Mutating an antibody Fv against a bacterial DUF3887 domain-containing protein

The target, a bacterial DUF3887 domain-containing protein: MRQKTRSFAILVLTLLLLCGCRGNPLPVGMEEETLLKHGREAAVLLASGDYEEVLDRMREDVAAGVTVEEIQKLVIQQTDGAGVYKEIDSAMATGQSSDGETYGVAVIYCKYSKKNVLFRLAFDSDYELIGLEVRKP

The starting antibody Fv, made of VH and VL: VH: QVQLQQWGAGLLKPSETLSLTCGVYGESLIGYIWSWVRQPPGKRLEWIGEITYSGSTNYHPSLKSRVTISLDMSKNQFSLNLTSVTAADTAVYFCARAQEWIPYKMGPWGQGTLVTVSS VL: DIQMTQSPSFVSASVGDRVTITCRASQGVLKRLAWYQQKPGKAPKLVIYAASFLGSGVPSRFSGSGSGTEFTLTISSLQPEDFATYYCQHLNEYSSFGQGTKLEIK

In silico complex, binder last:
Amino acid sequence: MRQKTRSFAILVLTLLLLCGCRGNPLPVGMEEETLLKHGREAAVLLASGDYEEVLDRMREDVAAGVTVEEIQKLVIQQTDGAGVYKEIDSAMATGQSSDGETYGVAVIYCKYSKKNVLFRLAFDSDYELIGLEVRKP
Amino acid sequence: QVQLQQWGAGLLKPSETLSLTCGVYGESLIGYIWSWVRQPPGKRLEWIGEITYSGSTNYHPSLKSRVTISLDMSKNQFSLNLTSVTAADTAVYFCARAQEWIPYKMGPWGQGTLVTVSS
Amino acid sequence: DIQMTQSPSFVSASVGDRVTITCRASQGVLKRLAWYQQKPGKAPKLVIYAASFLGSGVPSRFSGSGSGTEFTLTISSLQPEDFATYYCQHLNEYSSFGQGTKLEIK
Repeated sequence: MRQKTRSFAILVLTLLLLCGCRGNPLPVGMEEETLLKHGREAAVLLASGDYEEVLDRMREDVAAGVTVEEIQKLVIQQTDGAGVYKEIDSAMATGQSSDGETYGVAVIYCKYSKKNVLFRLAFDSDYELIGLEVRKP
Repeated sequence: QVQLQQWGAGLLKPSETLSLTCGVYGESLIGYIWSWVRQPPGKRLEWIGEITYSGSTNYHPSLKSRVTISLDMSKNQFSLNLTSVTAADTAVYFCARAQEWIPYKMGPWGQGTLVTVSS
Repeated sequence: DIQMTQSPSFVSASVGDRVTITCRASQGVLKRLAWYQQKPGKAPKLVIYAASFLGSGVPSRFSGSGSGTEFTLTISSLQPEDFATYYCQHLNEYSSFGQGTKLEIK
């Protein structure tokens, strides 16, 4: 049995334990409206297949170990059976911290013709993309 | 400040099981990959394997039949078991933190534990 | 299995010298490569990650370059505290280290 290949940048599996109606606070100095703007833009780029632009928005040290082909593979695999992208249904923001770094997560629910798709997009305090997850809710 | 502190028995007989634990202090296991690396005396570093905070493991093919890496989220610890040891398993063993999405950014490291397998 | 080969295996140099160490991967690894410094009896310390990015607290005299199969670590002006063994590391399907380059000061 083949062992799982170590994934970089394109598969950030973050467990967000949201209890009811509230997310964690955003990093100091990060504005929710701005985070969601970056999140919506990245989600649309992913949904439209503009993976080079997604990579260009990644922080340089994250982007250095990621390829367009890996992003494409992730999106195609995780949206399999969802049909064609239609629109953003809703969006929310939450904060998260790891190793003394706080970052913002934009959670973008996208409507596809057959099933919805969730994009979770992590941004640092300069609004550079540092992680993404794609899945069906 | 994140610190890794490791412990376990340092002297084994052939066929015994090596068991080491690494405690993580100052940060949660969540969001990282947790690794074991060893270094036989006077030789190169050898990557043993890793475990993600979600429990996925990846082991070096030469060791995977004998290696188990495990998490204990409640104690904020991770461990290494290596079964059926021989003298070839004599090494200094290090635990280390790795970034999940930034390639090959390992650190901090544990202090190292010399494990000697008698011949 | 990806083999990592460093050259030279040994360098003898003076304080102030420019030192270059190379690492060759038997298969392409993109920029998934790090450099570590190790002194006797100590854990390795990260110098360069993602081929060219400095680790935290690492002096700017260290630099890295390369992608694919060929990588270099350069120390622009060698200092006494830089004498150590240097290892490259890749991670693709799994990880491995080069055999090391021992840097000694004349």

Residues are numbered sequentially along each chain, not by an antibody scheme, and binder residues are marked VH or VL. Every structure and outcome here comes from a structure prediction model, with no measurement of binding behind it.

The site has two parts. Along a mostly helical stretch of the target, VL Phe53 lies against Glu60 and Asp61, and VL Tyr49 hydrogen-bonds to Asp61. VL Leu30 and VL Lys31 touch target Thr67 and Ala64 respectively, while VL Arg32 bonds to the backbone of target Gly65 and pairs with Glu70. VH Ile102 rests on target Val62. The other part consists of strands and a loop, where VH Glu27, Tyr32 and Arg97 gather around target Asp99, and VH Trp101 meets target Ile130. Each round mutates the best design so far, called the parent.

In round 1, VH Y59L is predicted to be tolerated, with no real gain, so the parent stays. The pose shifts, but neither tyrosine nor leucine at this CDR-H2 position makes a lasting contact with the target, which probably explains the indifference.

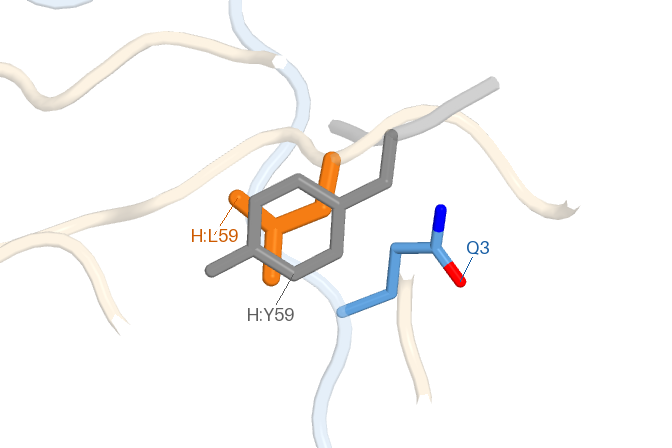
VH Y59L near target Gln3, with the old side chain in gray, the new one in orange and the target in blue. Throughout, dashed lines are the polar contacts of just the one model drawn; the text goes by what most predictions agree on, which may be fewer bonds.

Round 2 tries VL L30I, which is predicted to boost binding and becomes the parent. Both isomers sit against target Thr67 from CDR-L1, but the pose moves so that VH Trp101 reaches target Tyr103 and VH Ile102 reaches target Asp61. Isoleucine branches closer to the backbone, and that difference in shape may seat the whole Fv better.

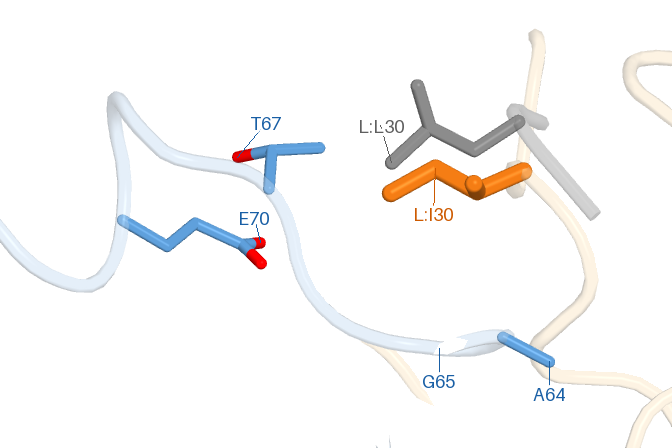
VL L30I beside target Ala64, Gly65, Thr67 and Glu70.

With VH Y53W/S56R/R97H, the round 3 design is less likely to bind, by the model, and is set aside. The two CDR-H2 positions have no stable partner before or after. VH Arg97 only grazes target Asp99 in this parent, and histidine loses even that, while VH Ile102 slips off target Asp61. Removing a positive charge near an aspartate could be the cost, but the three mutations cannot be separated.

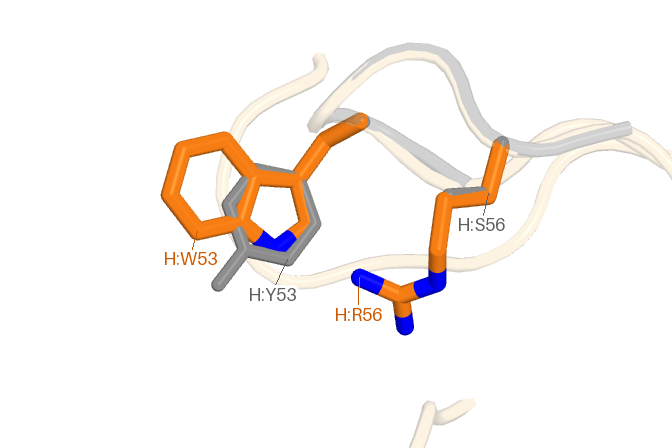
VH Y53W/S56R, with the parent laid onto the new pose and no target residue close enough to draw.

VH Y32F, in round 4, leaves predicted binding about the same and is not kept. This CDR-H1 ring still lies on target Ser98 but, lacking the hydroxyl, no longer hydrogen-bonds to it. New contacts in the shifted pose may compensate: VH Glu27 bonds to the backbone of target Asp99, and VH Ile30 and Glu100 touch target Thr14 and Ile10 respectively.

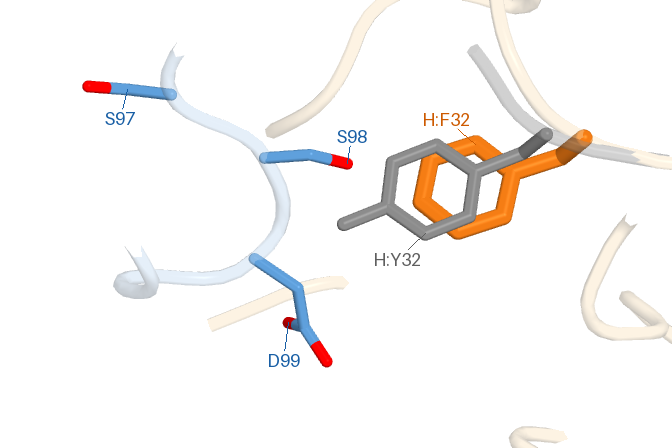
VH Y32F with target Ser97, Ser98 and Asp99.

Round 5 introduces VH Y53E, which is predicted to be severely damaging and is dropped. The tyrosine has no consistent target contact, and the model cannot place the mutant reliably, so contacts do not explain the loss. One possibility is that an added negative charge is unwelcome near a site rich in acidic residues.

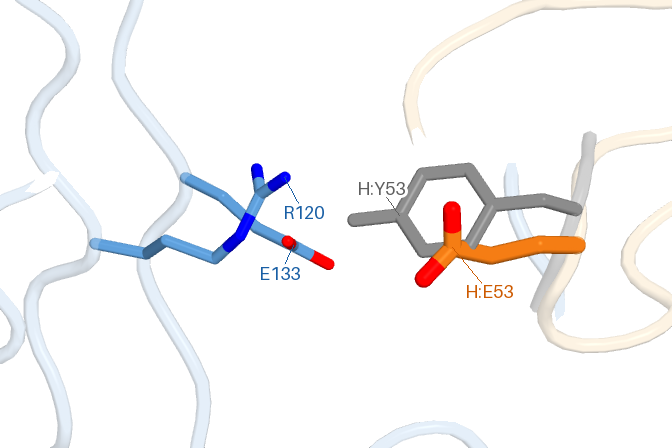
VH Y53E laid onto the parent's pose, with target Arg120 and Glu133.

In round 6, VL F53M is predicted to diminish binding sharply, and the parent stands. The CDR-L2 phenylalanine covers target Glu60 and Asp61, whereas methionine only brushes Asp61, and the Fv adopts a different pose. Even charged residues offer carbon surface for packing, and a flat, rigid ring seems to use it better than a flexible chain.

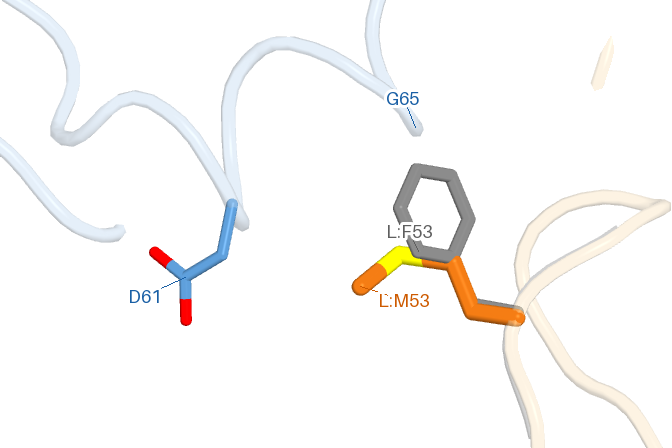
VL F53M with target Asp61 and Gly65, the parent laid onto the new pose.

Round 7's VH E100Y is predicted to be damaging and is discarded. The CDR-H3 glutamate has no settled partner in this parent. Tyrosine finds target Ala9, near the N terminus, but the pose shifts and VH Trp101 leaves target Tyr103. The new contact is apparently a poor trade for the old arrangement.

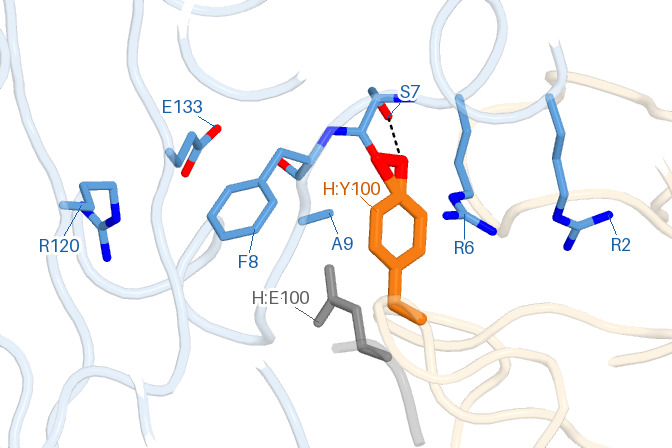
VH E100Y with target residues including Phe8, Ala9, Arg120 and Glu133.

Round 8 tests VH Y32Q, which is predicted to be tolerated but does not replace the parent. Glutamine keeps both the hydrogen bond and the packing with target Ser98 and also touches Asp99, while VH Glu27 bonds to the backbone of target Gly100. In this parent, a polar amide seems able to stand in for the phenol.

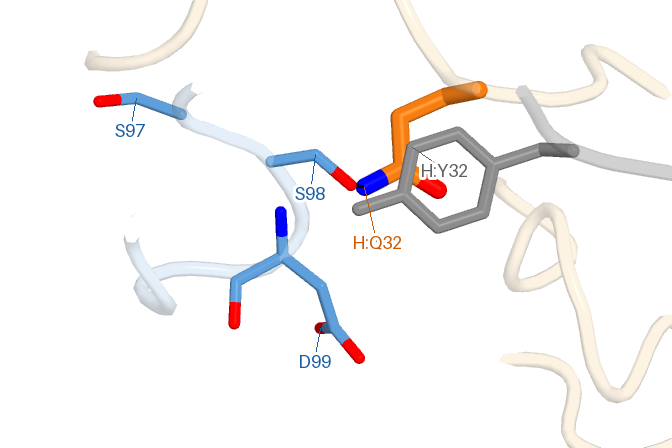
VH Y32Q alongside target Ser97, Ser98 and Asp99.

Round 9 combines VH T57S/I102Y with VL Y49W. By the model, the result is far less likely to bind, and it is rejected. In the parent, VH Thr57 has no regular contact, VH Ile102 rests on target Asp61 and Val62, and VL Tyr49 hydrogen-bonds to that same Asp61. The mutant has no trustworthy pose. Two larger rings may crowd this patch, and the VL Tyr49 hydroxyl is gone, but no single mutation can be blamed.

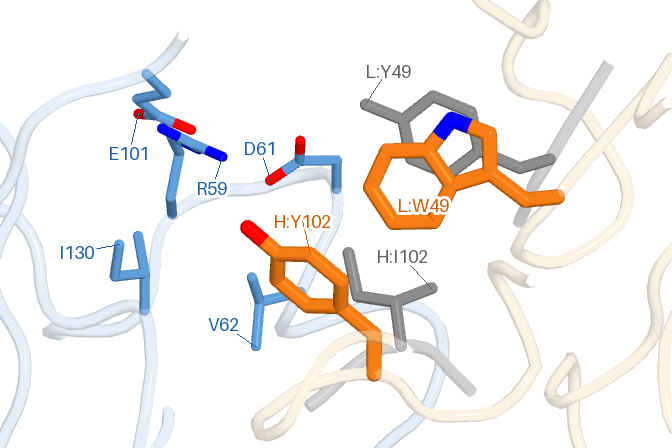
VH I102Y and VL Y49W with target Arg59, Asp61, Val62, Glu101 and Ile130.

In round 10, VH G31P is predicted to be advantageous and joins VL L30I in the parent. Glycine makes no persistent contact, while proline lies against target Gln96 and Ser98 on a strand. As the pose adjusts, VH Trp101 exchanges its packing on target Tyr103 for Arg120. Proline supplies a small nonpolar surface and restricts the CDR-H1 backbone, and either could help.

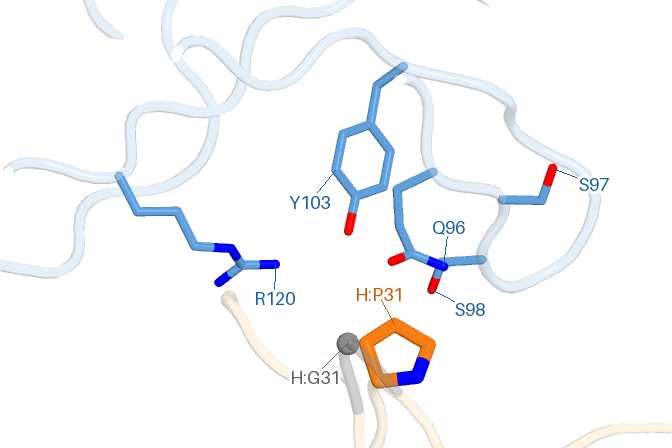
VH G31P with target Gln96, Ser97, Ser98, Tyr103 and Arg120.

Round 11 brings VH S56I/Q99P/I102L, which is predicted to boost binding, and all three mutations carry forward. VH position 56 still has no firm contact. Proline at VH 99 gives up glutamine's hydrogen bonds to target Ser98 and Asp99 but remains against Asp99. Leucine at VH 102 keeps target Val62 and lets go of Asp61. These losses do not explain a gain. A stiffer CDR-H3 or a better fit in the shifted pose might, though the credit belongs to the set.

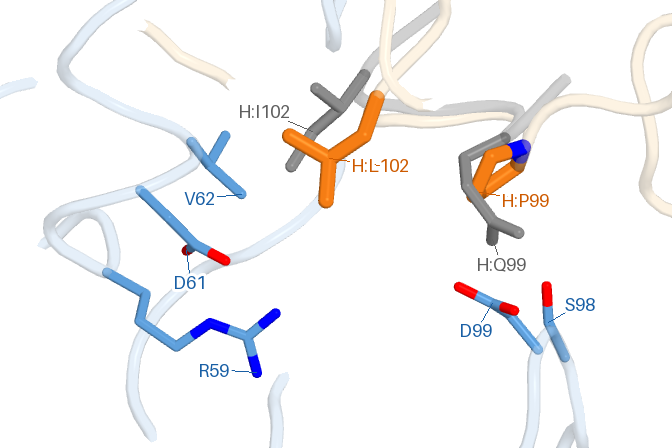
VH Q99P/I102L with target Arg59, Asp61, Val62, Ser98 and Asp99, the parent laid onto the new pose.

VH I56L, in round 12, is predicted to be neutral, leaving the parent in place. Neither isomer holds a contact with the target, so the position of the branch probably matters little here.

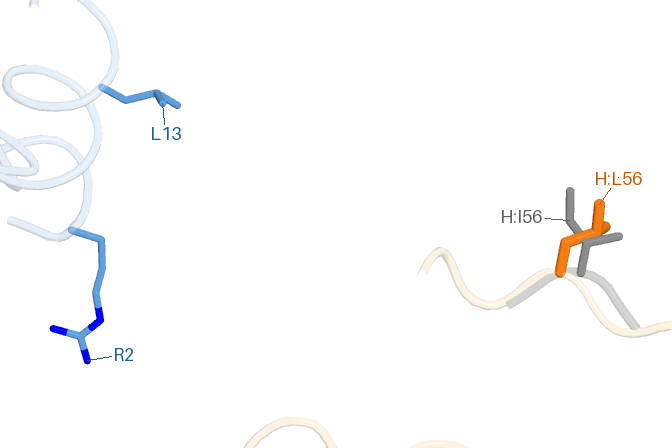
VH I56L near target Arg2 and Leu13.

In round 13, VH Y32L makes the design much less likely to bind, by the model, and is not adopted. In this parent, tyrosine lies on target Ser98 and Asp99 and bonds to the Asp99 backbone. Leucine scarcely reaches Ser98. VH Glu100 also loses a salt bridge to target Arg120, and VH Trp101 leaves target Arg120 and Ala122 for Tyr103. Leucine offers neither phenylalanine's ring nor glutamine's polar tip, which may explain the contrast, although those two were tried in an earlier parent.

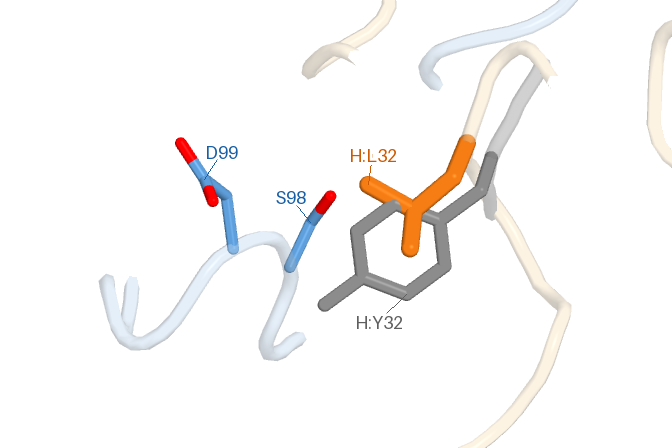
VH Y32L with target Ser98 and Asp99.

Round 14 makes VH S54N, with little predicted effect and no change of parent. Serine in CDR-H2 skims target Leu13, and asparagine skims Ile10, Leu11 and Val12. Such glancing contacts between a small polar residue and a hydrophobic stretch probably contribute little either way.

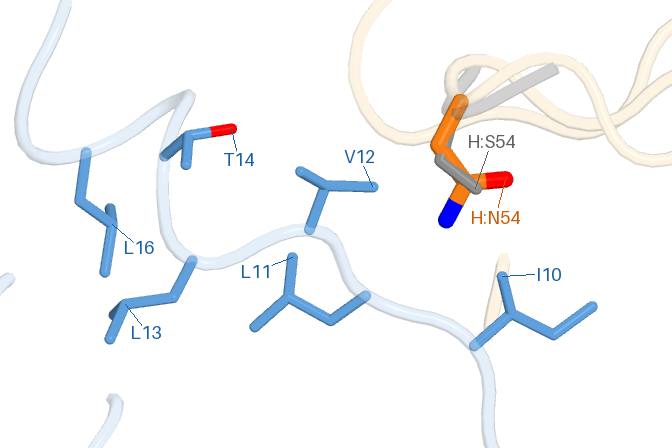
VH S54N beside target Ile10, Leu11, Val12, Leu13, Thr14 and Leu16.

The best design is the one from round 11, carrying VH G31P/S56I/Q99P/I102L and VL L30I. By the model, it is far more likely to bind than the start, and its interface is predicted with confidence.

Its sequence: VH: QVQLQQWGAGLLKPSETLSLTCGVYGESLIPYIWSWVRQPPGKRLEWIGEITYSGITNYHPSLKSRVTISLDMSKNQFSLNLTSVTAADTAVYFCARAPEWLPYKMGPWGQGTLVTVSS VL: DIQMTQSPSFVSASVGDRVTITCRASQGVIKRLAWYQQKPGKAPKLVIYAASFLGSGVPSRFSGSGSGTEFTLTISSLQPEDFATYYCQHLNEYSSFGQGTKLEIK

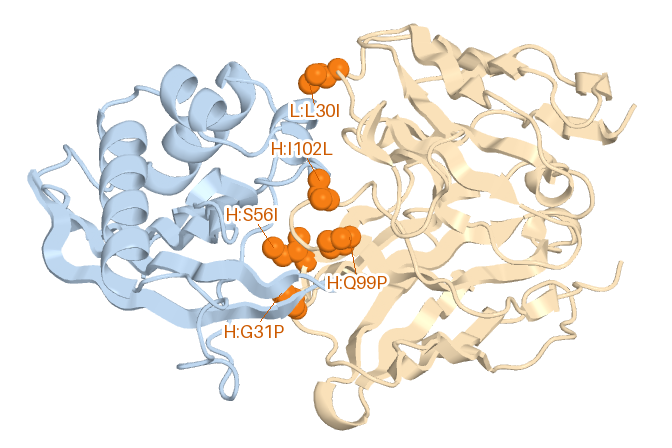
The whole final complex, with the target in pale blue, the binder in pale orange and side chains that differ from the start as orange spheres.

On the target's helical side, the predictions favor an aromatic ring at VL 53 over Glu60 and Asp61, and isoleucine at VL 30 against Thr67. The best model also keeps VL Tyr49 bonded to target Asp61, VL Lys31 on Ala64, VL Arg32 paired with Glu70, and an aliphatic side chain at VH 102 on Val62.

On the strand side, they favor proline at VH 31 against target Gln96 and Ser98, and tyrosine at VH 32, where phenylalanine and glutamine are tolerated in an earlier parent. Target Asp99 is met by VH Pro99 and the positive charges of VH Arg97 and Lys105. VH Glu100 pairs with target Arg120, and the broad ring of VH Trp101 spans target Arg120, Ala122 and Ile130 through Leu132 while hydrogen-bonding to Tyr103.

The predictions argue against leucine at VH 32, glutamate at VH 53, tyrosine at VH 100 and methionine at VL 53. They also disfavor the combinations that remove VH Arg97 or enlarge both VH 102 and VL 49. The single mutations tried at VH 54, 56 and 59, which have little or no hold on the target, leave predicted binding about where it was.